Client: The target is a YukD-family type VII secretion protein from Ligilactobacillus.

Target sequence: MDEQLIRIGLKYAGTVYDLQVSKKTTLKLLAEQLGPALAVVNVNLPAKFELHLLNKALTLDENVPLQAYPLGNGDQFEVSVRKENDDDK

Starting minibinder sequence: SIEGYVPKTKIVPLPDDKKDPYRYIDFPTLFTKGGRPAFLVTIRVQIDKKTGETARLAVLLENLN

In silico complex, binder last:
Amino acid sequence: MDEQLIRIGLKYAGTVYDLQVSKKTTLKLLAEQLGPALAVVNVNLPAKFELHLLNKALTLDENVPLQAYPLGNGDQFEVSVRKENDDDK
Amino acid sequence: SIEGYVPKTKIVPLPDDKKDPYRYIDFPTLFTKGGRPAFLVTIRVQIDKKTGETARLAVLLENLN
Repeated sequence: MDEQLIRIGLKYAGTVYDLQVSKKTTLKLLAEQLGPALAVVNVNLPAKFELHLLNKALTLDENVPLQAYPLGNGDQFEVSVRKENDDDK
Repeated sequence: SIEGYVPKTKIVPLPDDKKDPYRYIDFPTLFTKGGRPAFLVTIRVQIDKKTGETARLAVLLENLN
């Protein structure tokens, strides 16, 4: 039970926050909780955003628990703002 | 969106270690929705004893159902 926690980085607006979350969570649930969670300390996330895993070639389904993927402590996610204006080439 | 969540926060200073140049304060916040526990966020603030300023923030998040 206690080994079900993962310590990840959340990169937003040039700052990396140290998050400790359950491996049983999903990206969807985490995204829903982060807004209220960070507002406690006056960090205001966008109303809509995505969480993208950094530095790994691994695509995560937002509805699948993190424990189903080879994630470990020290993995980092970035807060990515809505993509209505997609600038990729 | 934060709608529907009701926060309750406590302030919990951690025991001071004379050898540690930092002091820690936890801010556990219980979020409820519809009167039911939803999740617990603990913000741990690391304070530099020399300057009195925040050196680091850590966020511990736990789902409660």

Consultant: All the structures and binding effects here are computed, and would take experiments to confirm.

Client: Binder Leu60, on strand 4, rests against target Gln20. Tell me plainly whether L60A helps or harms predicted binding.

Consultant: It helps, and this variant becomes the template, the design that further substitutions build on. Ala60 hardly reaches Gln20, so added contact doesn't explain the gain. Its neighbors form backbone hydrogen bonds with a target strand, and a smaller side chain may let that pairing settle more comfortably.

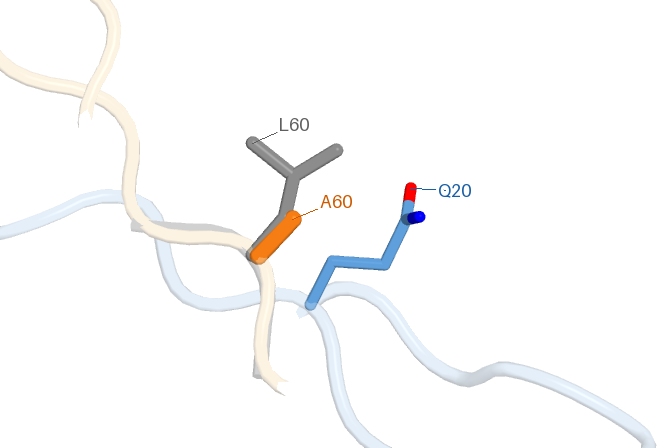
L60A beside target Gln20, with the old side chain in gray, the new one in orange and the target's residues in blue. In every panel, a dashed line is a polar contact in that particular model; only those that persist from model to model count as bonds in the text.

Client: Binder Phe31, on strand 2, lies against Pro36 and Ala37 of a target helix. Would you keep the F31L variant or drop it?

Consultant: Drop it; predicted binding suffers badly. The variant has no reliable placement on the target, so its contacts can't be read. Leucine is still hydrophobic, but probably can't cover this patch as a broad, flat ring does.

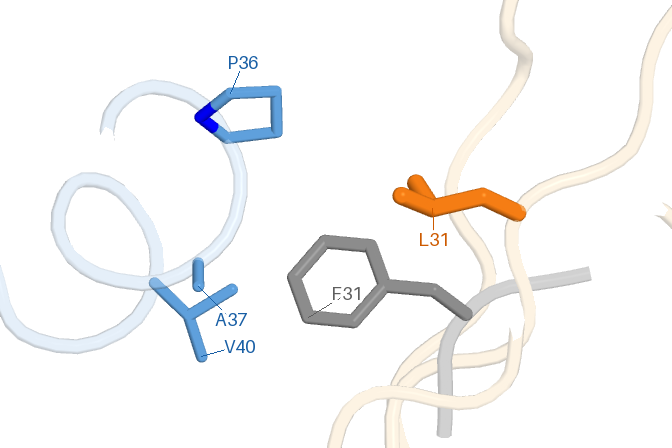
F31L with target Pro36, Ala37 and Val40.

Client: Binder Val59 touches target Leu19 and forms backbone hydrogen bonds with Asp18 and Gln20. Claim: the V59I variant is a better predicted binder than the template. Agree or disagree?

Consultant: Disagree; it's about equal, so Val59 stays. Ile59 keeps those interactions and also reaches target Tyr17 and Leu38. Both residues are beta-branched and suit a strand, and valine may already supply what matters here.

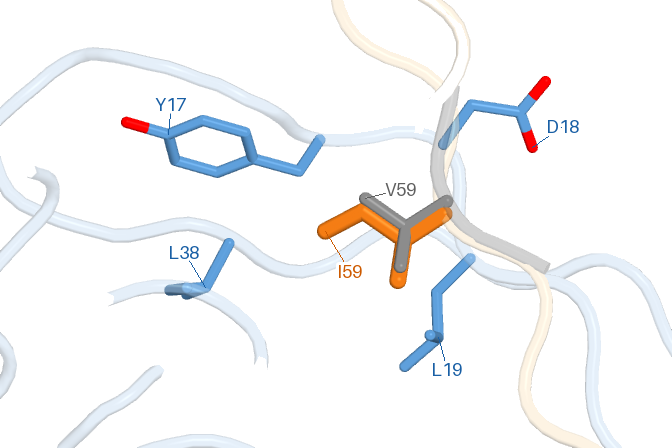
V59I among target Tyr17, Asp18, Leu19 and Leu38.

Client: Binder Asn63, on strand 4, hydrogen-bonds to target Gln33. True or false: N63M strengthens modelled binding.

Consultant: False; it is predicted to get much weaker, and no dependable bound arrangement emerges. Methionine has no side-chain amide, so losing the bond to Gln33 is a plausible cause.

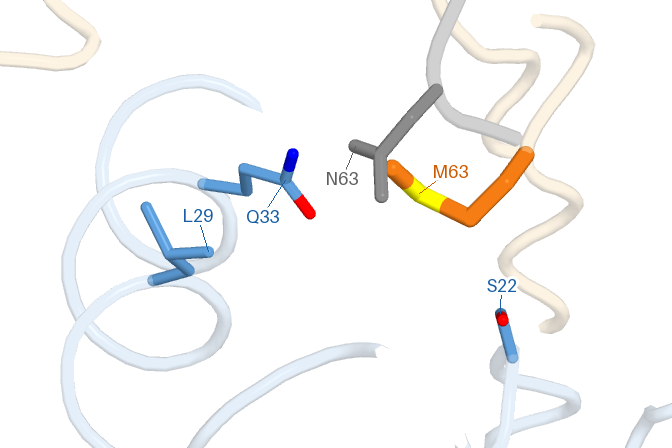
N63M with target Ser22, Leu29 and Gln33.

Client: Back to binder Phe31, over target Pro36 and Ala37. Is the design predicted to bind worse after F31Q than the template does?

Consultant: Yes, far worse, and where it would sit is uncertain. A flexible, polar glutamine is probably a poor partner for the nonpolar surfaces of proline and alanine.

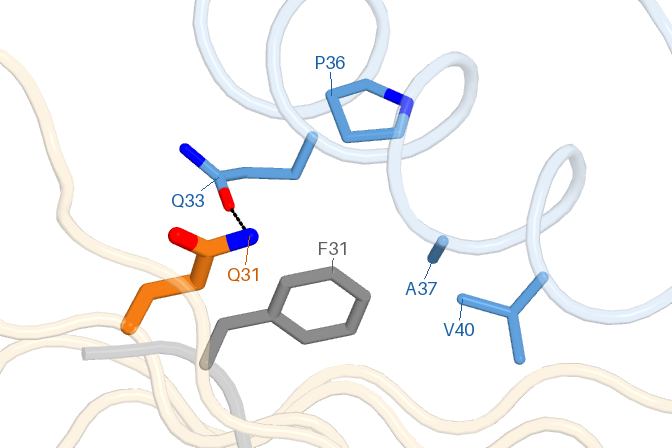
F31Q with target Gln33, Pro36, Ala37 and Val40.

Client: F31W gives that same binder position a larger aromatic side chain. Does it help or harm?

Consultant: It harms predicted binding severely. Trp31 still meets target Pro36 but loses Ala37. Being aromatic apparently isn't enough, and the fused rings may be too bulky to lie where phenylalanine does.

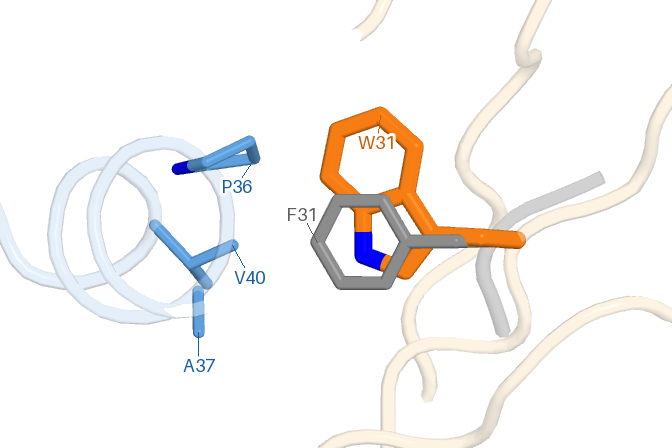
F31W with target Pro36, Ala37 and Val40.

Client: Binder Phe39, on strand 3, leans on target Gln33. Would you keep the F39H variant or drop it?

Consultant: Drop it; modelled binding suffers. His39 contacts target Leu29 instead. Binder Phe31 and Val41 pick up target Gln33, and binder Ile43 picks up Ala37, but Phe31 loses Ala37 and binder Asn63 loses its hydrogen bond to Gln33. The phenyl ring may help position Gln33 for that bond.

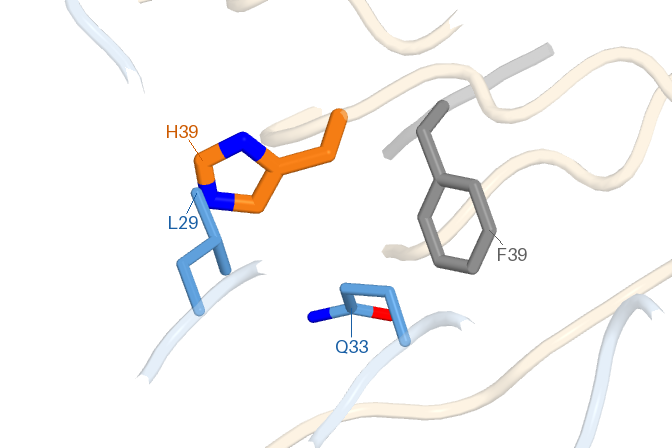
F39H beside target Leu29 and Gln33.

Client: F31Y adds a hydroxyl to the binder ring that covers target Pro36 and Ala37. Claim: this variant is predicted to bind better than the template. Agree or disagree?

Consultant: Disagree; it comes out far worse, with no trustworthy model of the complex. The hydroxyl may lack room or a hydrogen-bond partner. Taken with leucine, glutamine and tryptophan, this suggests a site sensitive to both shape and polarity.

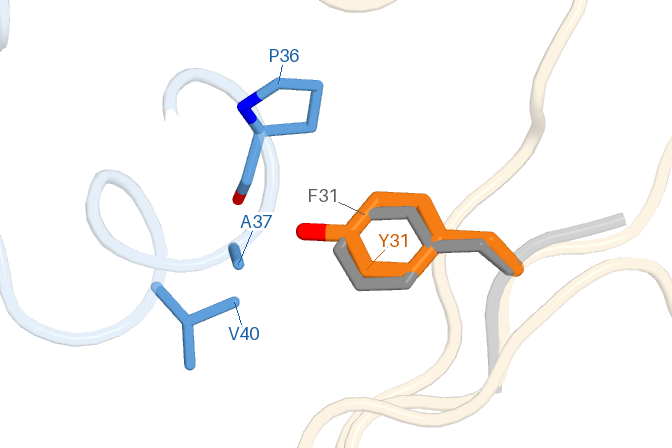
F31Y, with the variant laid onto the template's pose, beside target Pro36, Ala37 and Val40.

Client: Binder Leu57, on strand 4, touches target Tyr17 and makes a backbone hydrogen bond with Asp18. True or false: L57I strengthens predicted binding.

Consultant: True, by a large margin, and the template now carries Ile57 with Ala60. Ile57 has the same partners, so the contacts don't explain the gain. One possibility is that beta-branched isoleucine, which favors strands, steadies the segment that pairs with the target.

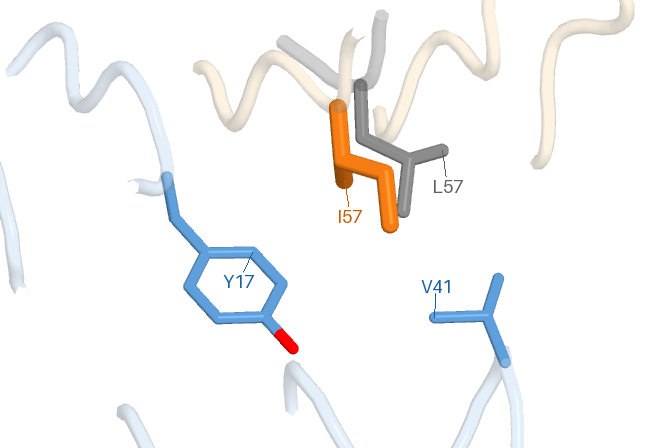
L57I with target Tyr17 and Val41.

Client: N63L replaces the binder asparagine that bonds to target Gln33. Is this variant expected to be a worse binder than the template?

Consultant: Yes, much worse, and its position on the target is unresolved. Leucine is close to asparagine in size but, like methionine, lacks the amide. Both results point to a need for the polar contact.

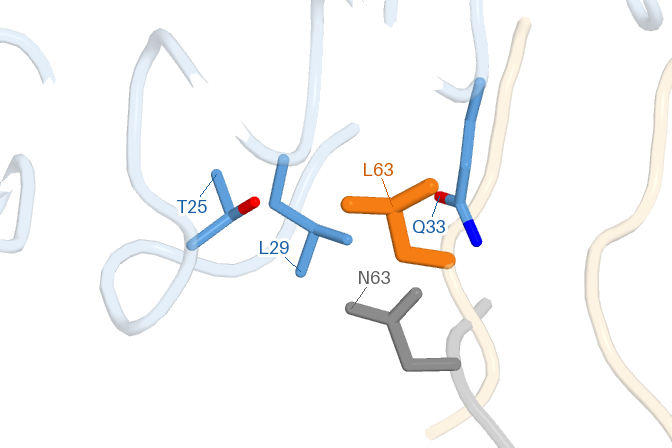
N63L with target Thr25, Leu29 and Gln33.

Client: Binder Ala60 only grazes target Gln20. Tell me plainly whether A60L, restoring leucine now that Ile57 is present, helps or harms.

Consultant: It harms computed binding greatly. Leu60 regains its contact with Gln20, yet alanine is favored with either residue at binder position 57. The bulk seems to cost more than the contact returns.

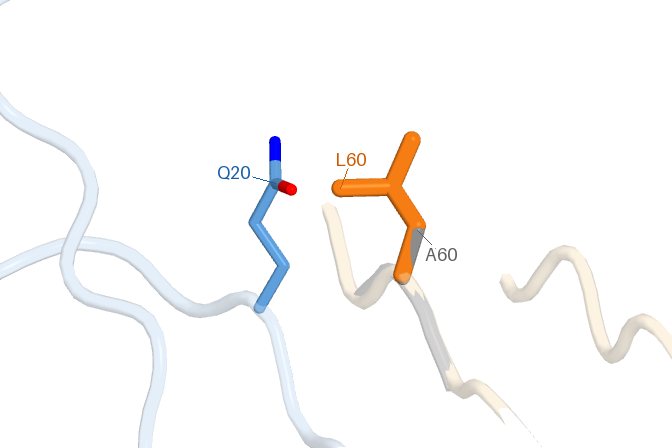
A60L beside target Gln20.

Client: Binder Arg56, on strand 4, lies along target Asp18 and forms a salt bridge with it. Would you keep R56Y or drop it?

Consultant: Drop it; predicted binding falls sharply. Tyr56 touches target Val41 instead, and the salt bridge is gone. Binder Leu61 gains target Val21, but binder Ile57 loses both Tyr17 and its backbone bond to Asp18. The charge pair probably anchors this end of the strand.

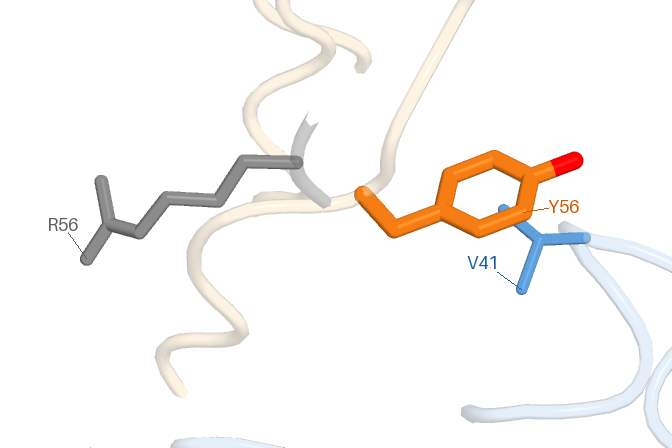
R56Y near target Val41, with the template binder laid onto the variant's pose.

Client: Binder Thr9, on strand 1, just brushes target Val40. Claim: T9Y gives a better modelled binder than the template. Agree or disagree?

Consultant: Disagree; it's about equal, so Thr9 stays. Tyr9 settles against Val40 while binder Thr29 loses its contact there, which looks like an even trade.

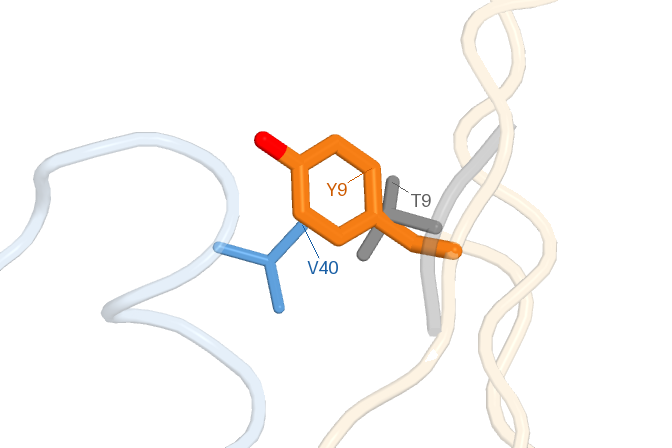
T9Y beside target Val40.

Client: The binder's own Val41, on strand 3, sits against target Ala37. True or false: V41A strengthens predicted binding.

Consultant: True, it improves, and Ala41 joins Ile57 and Ala60 in the template. Alanine scarcely meets Ala37, but binder Ile43 gains target Ala37 and Val40 while giving up Leu38, and binder Val45 reaches target Val41. Trimming one side chain may let its neighbors fit the helix better.

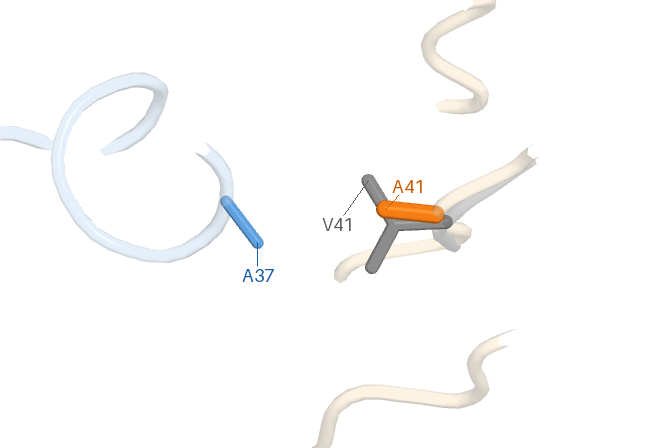
Binder substitution V41A beside target Ala37.

Client: Binder Thr29, on strand 2, contacts target Val40. Is the design a worse predicted binder after T29M?

Consultant: Yes, far worse, although Met29 keeps Val40 and adds target Ala37. The contacts offer no clear reason. The longer side chain might crowd the helix, or the strand might miss threonine's beta branch.

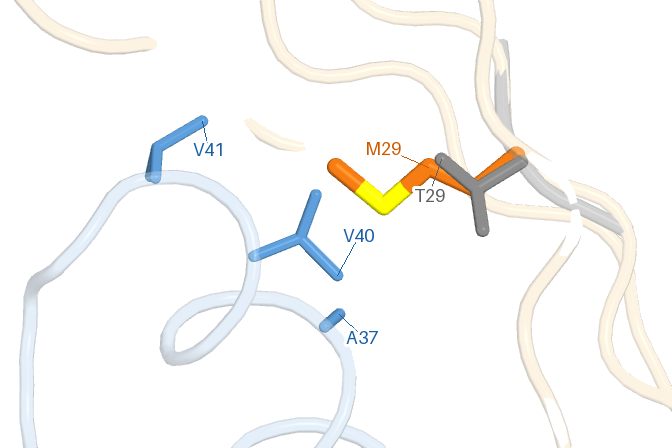
T29M with target Ala37, Val40 and Val41.

Client: Binder Phe27, also on strand 2, rests on target Val41. Does F27Y help or harm?

Consultant: Neither, really; predicted binding is about the same, and Phe27 stays. Tyr27 touches both Val40 and Val41 of the target. Unlike binder position 31, this site seems to have room for a hydroxyl.

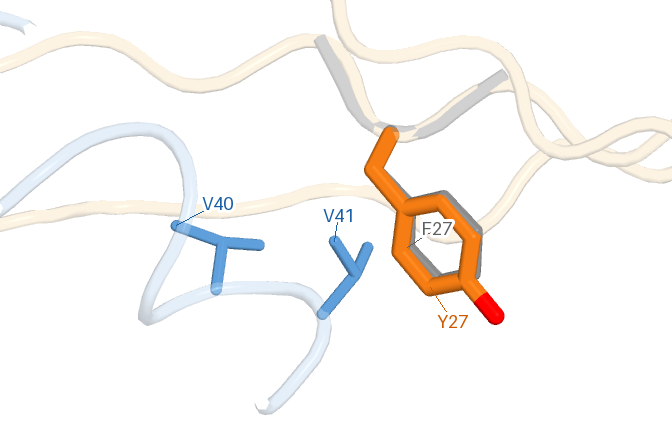
F27Y with target Val40 and Val41.

Client: In this template, binder Val59 nestles against target Leu19 and Leu38 while its backbone bonds to Asp18 and Gln20. Would you keep V59R or drop it?

Consultant: Drop it; modelled binding suffers heavily. The binder shifts, leaving Arg59 only marginally in touch with Asp18 and Gln20. Binder Phe27, Ile43 and Arg56 lose their packing against target Val41, Val40 and Asp18, respectively. A long, charged side chain probably can't be housed beside the two leucines, which disturbs the strand pairing.

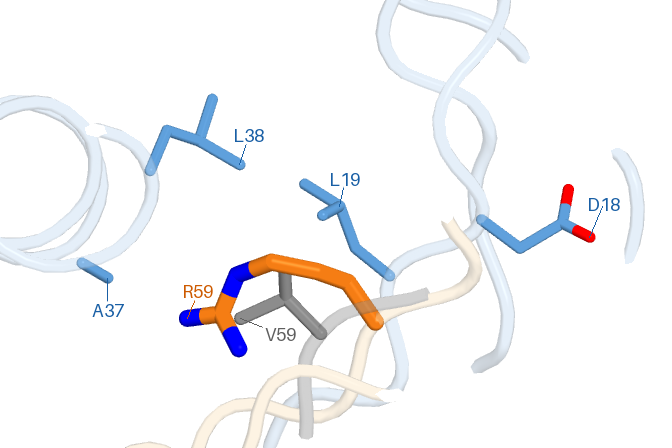
V59R with target Asp18, Leu19, Ala37 and Leu38.

Client: Which design ranks best overall?

Consultant: The one carrying V41A, L57I and L60A. It is predicted to bind far better than the start, and its interface is modelled with confidence.

Its sequence: SIEGYVPKTKIVPLPDDKKDPYRYIDFPTLFTKGGRPAFLATIRVQIDKKTGETARIAVALENLN

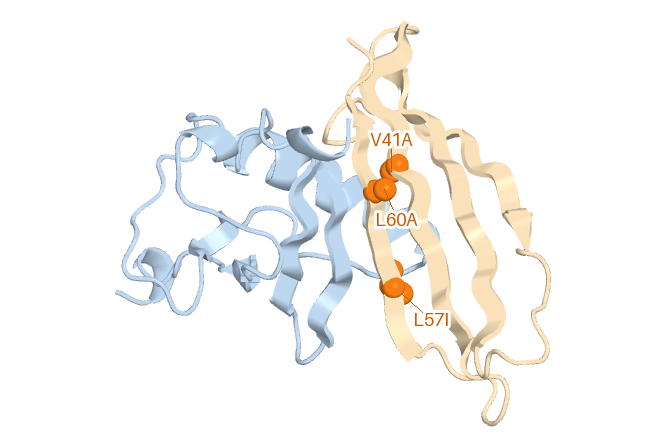
The whole final complex, with the target in pale blue, the binder in pale orange and the side chains that differ from the start as orange spheres.

Client: What does this target want from a binder?

Consultant: The predictions favor a sheet that pairs with the target's strand and lays one face against its helix. On the binder's pairing strand, Ile57, Val59 and Leu61 make backbone hydrogen bonds to target Asp18 and Gln20, while their side chains meet Tyr17, Leu19 and Val21. Isoleucine is preferred to leucine at 57, either valine or isoleucine serves at 59, and alanine is preferred to leucine at 60. Polar contacts flank this stretch, from binder Arg56 to target Asp18 and from binder Asn63 to target Gln33.

Against the helix, the favored binder residues are Phe31 on target Pro36 and Ala37, Phe39 on Gln33, a compact Thr29 on Val40, and phenylalanine or tyrosine at 27 on target Val41. A small alanine at binder position 41 appears to let Ile43 and Val45 fit the same surface.

The predictions argue against arginine at binder position 59, tyrosine at 56, hydrophobic replacements at 63, histidine at 39, methionine at 29, and even close relatives of phenylalanine at 31. Extra contact alone is a poor guide here, since larger side chains at 29, 59 and 60 touch more of the target without improving predicted binding.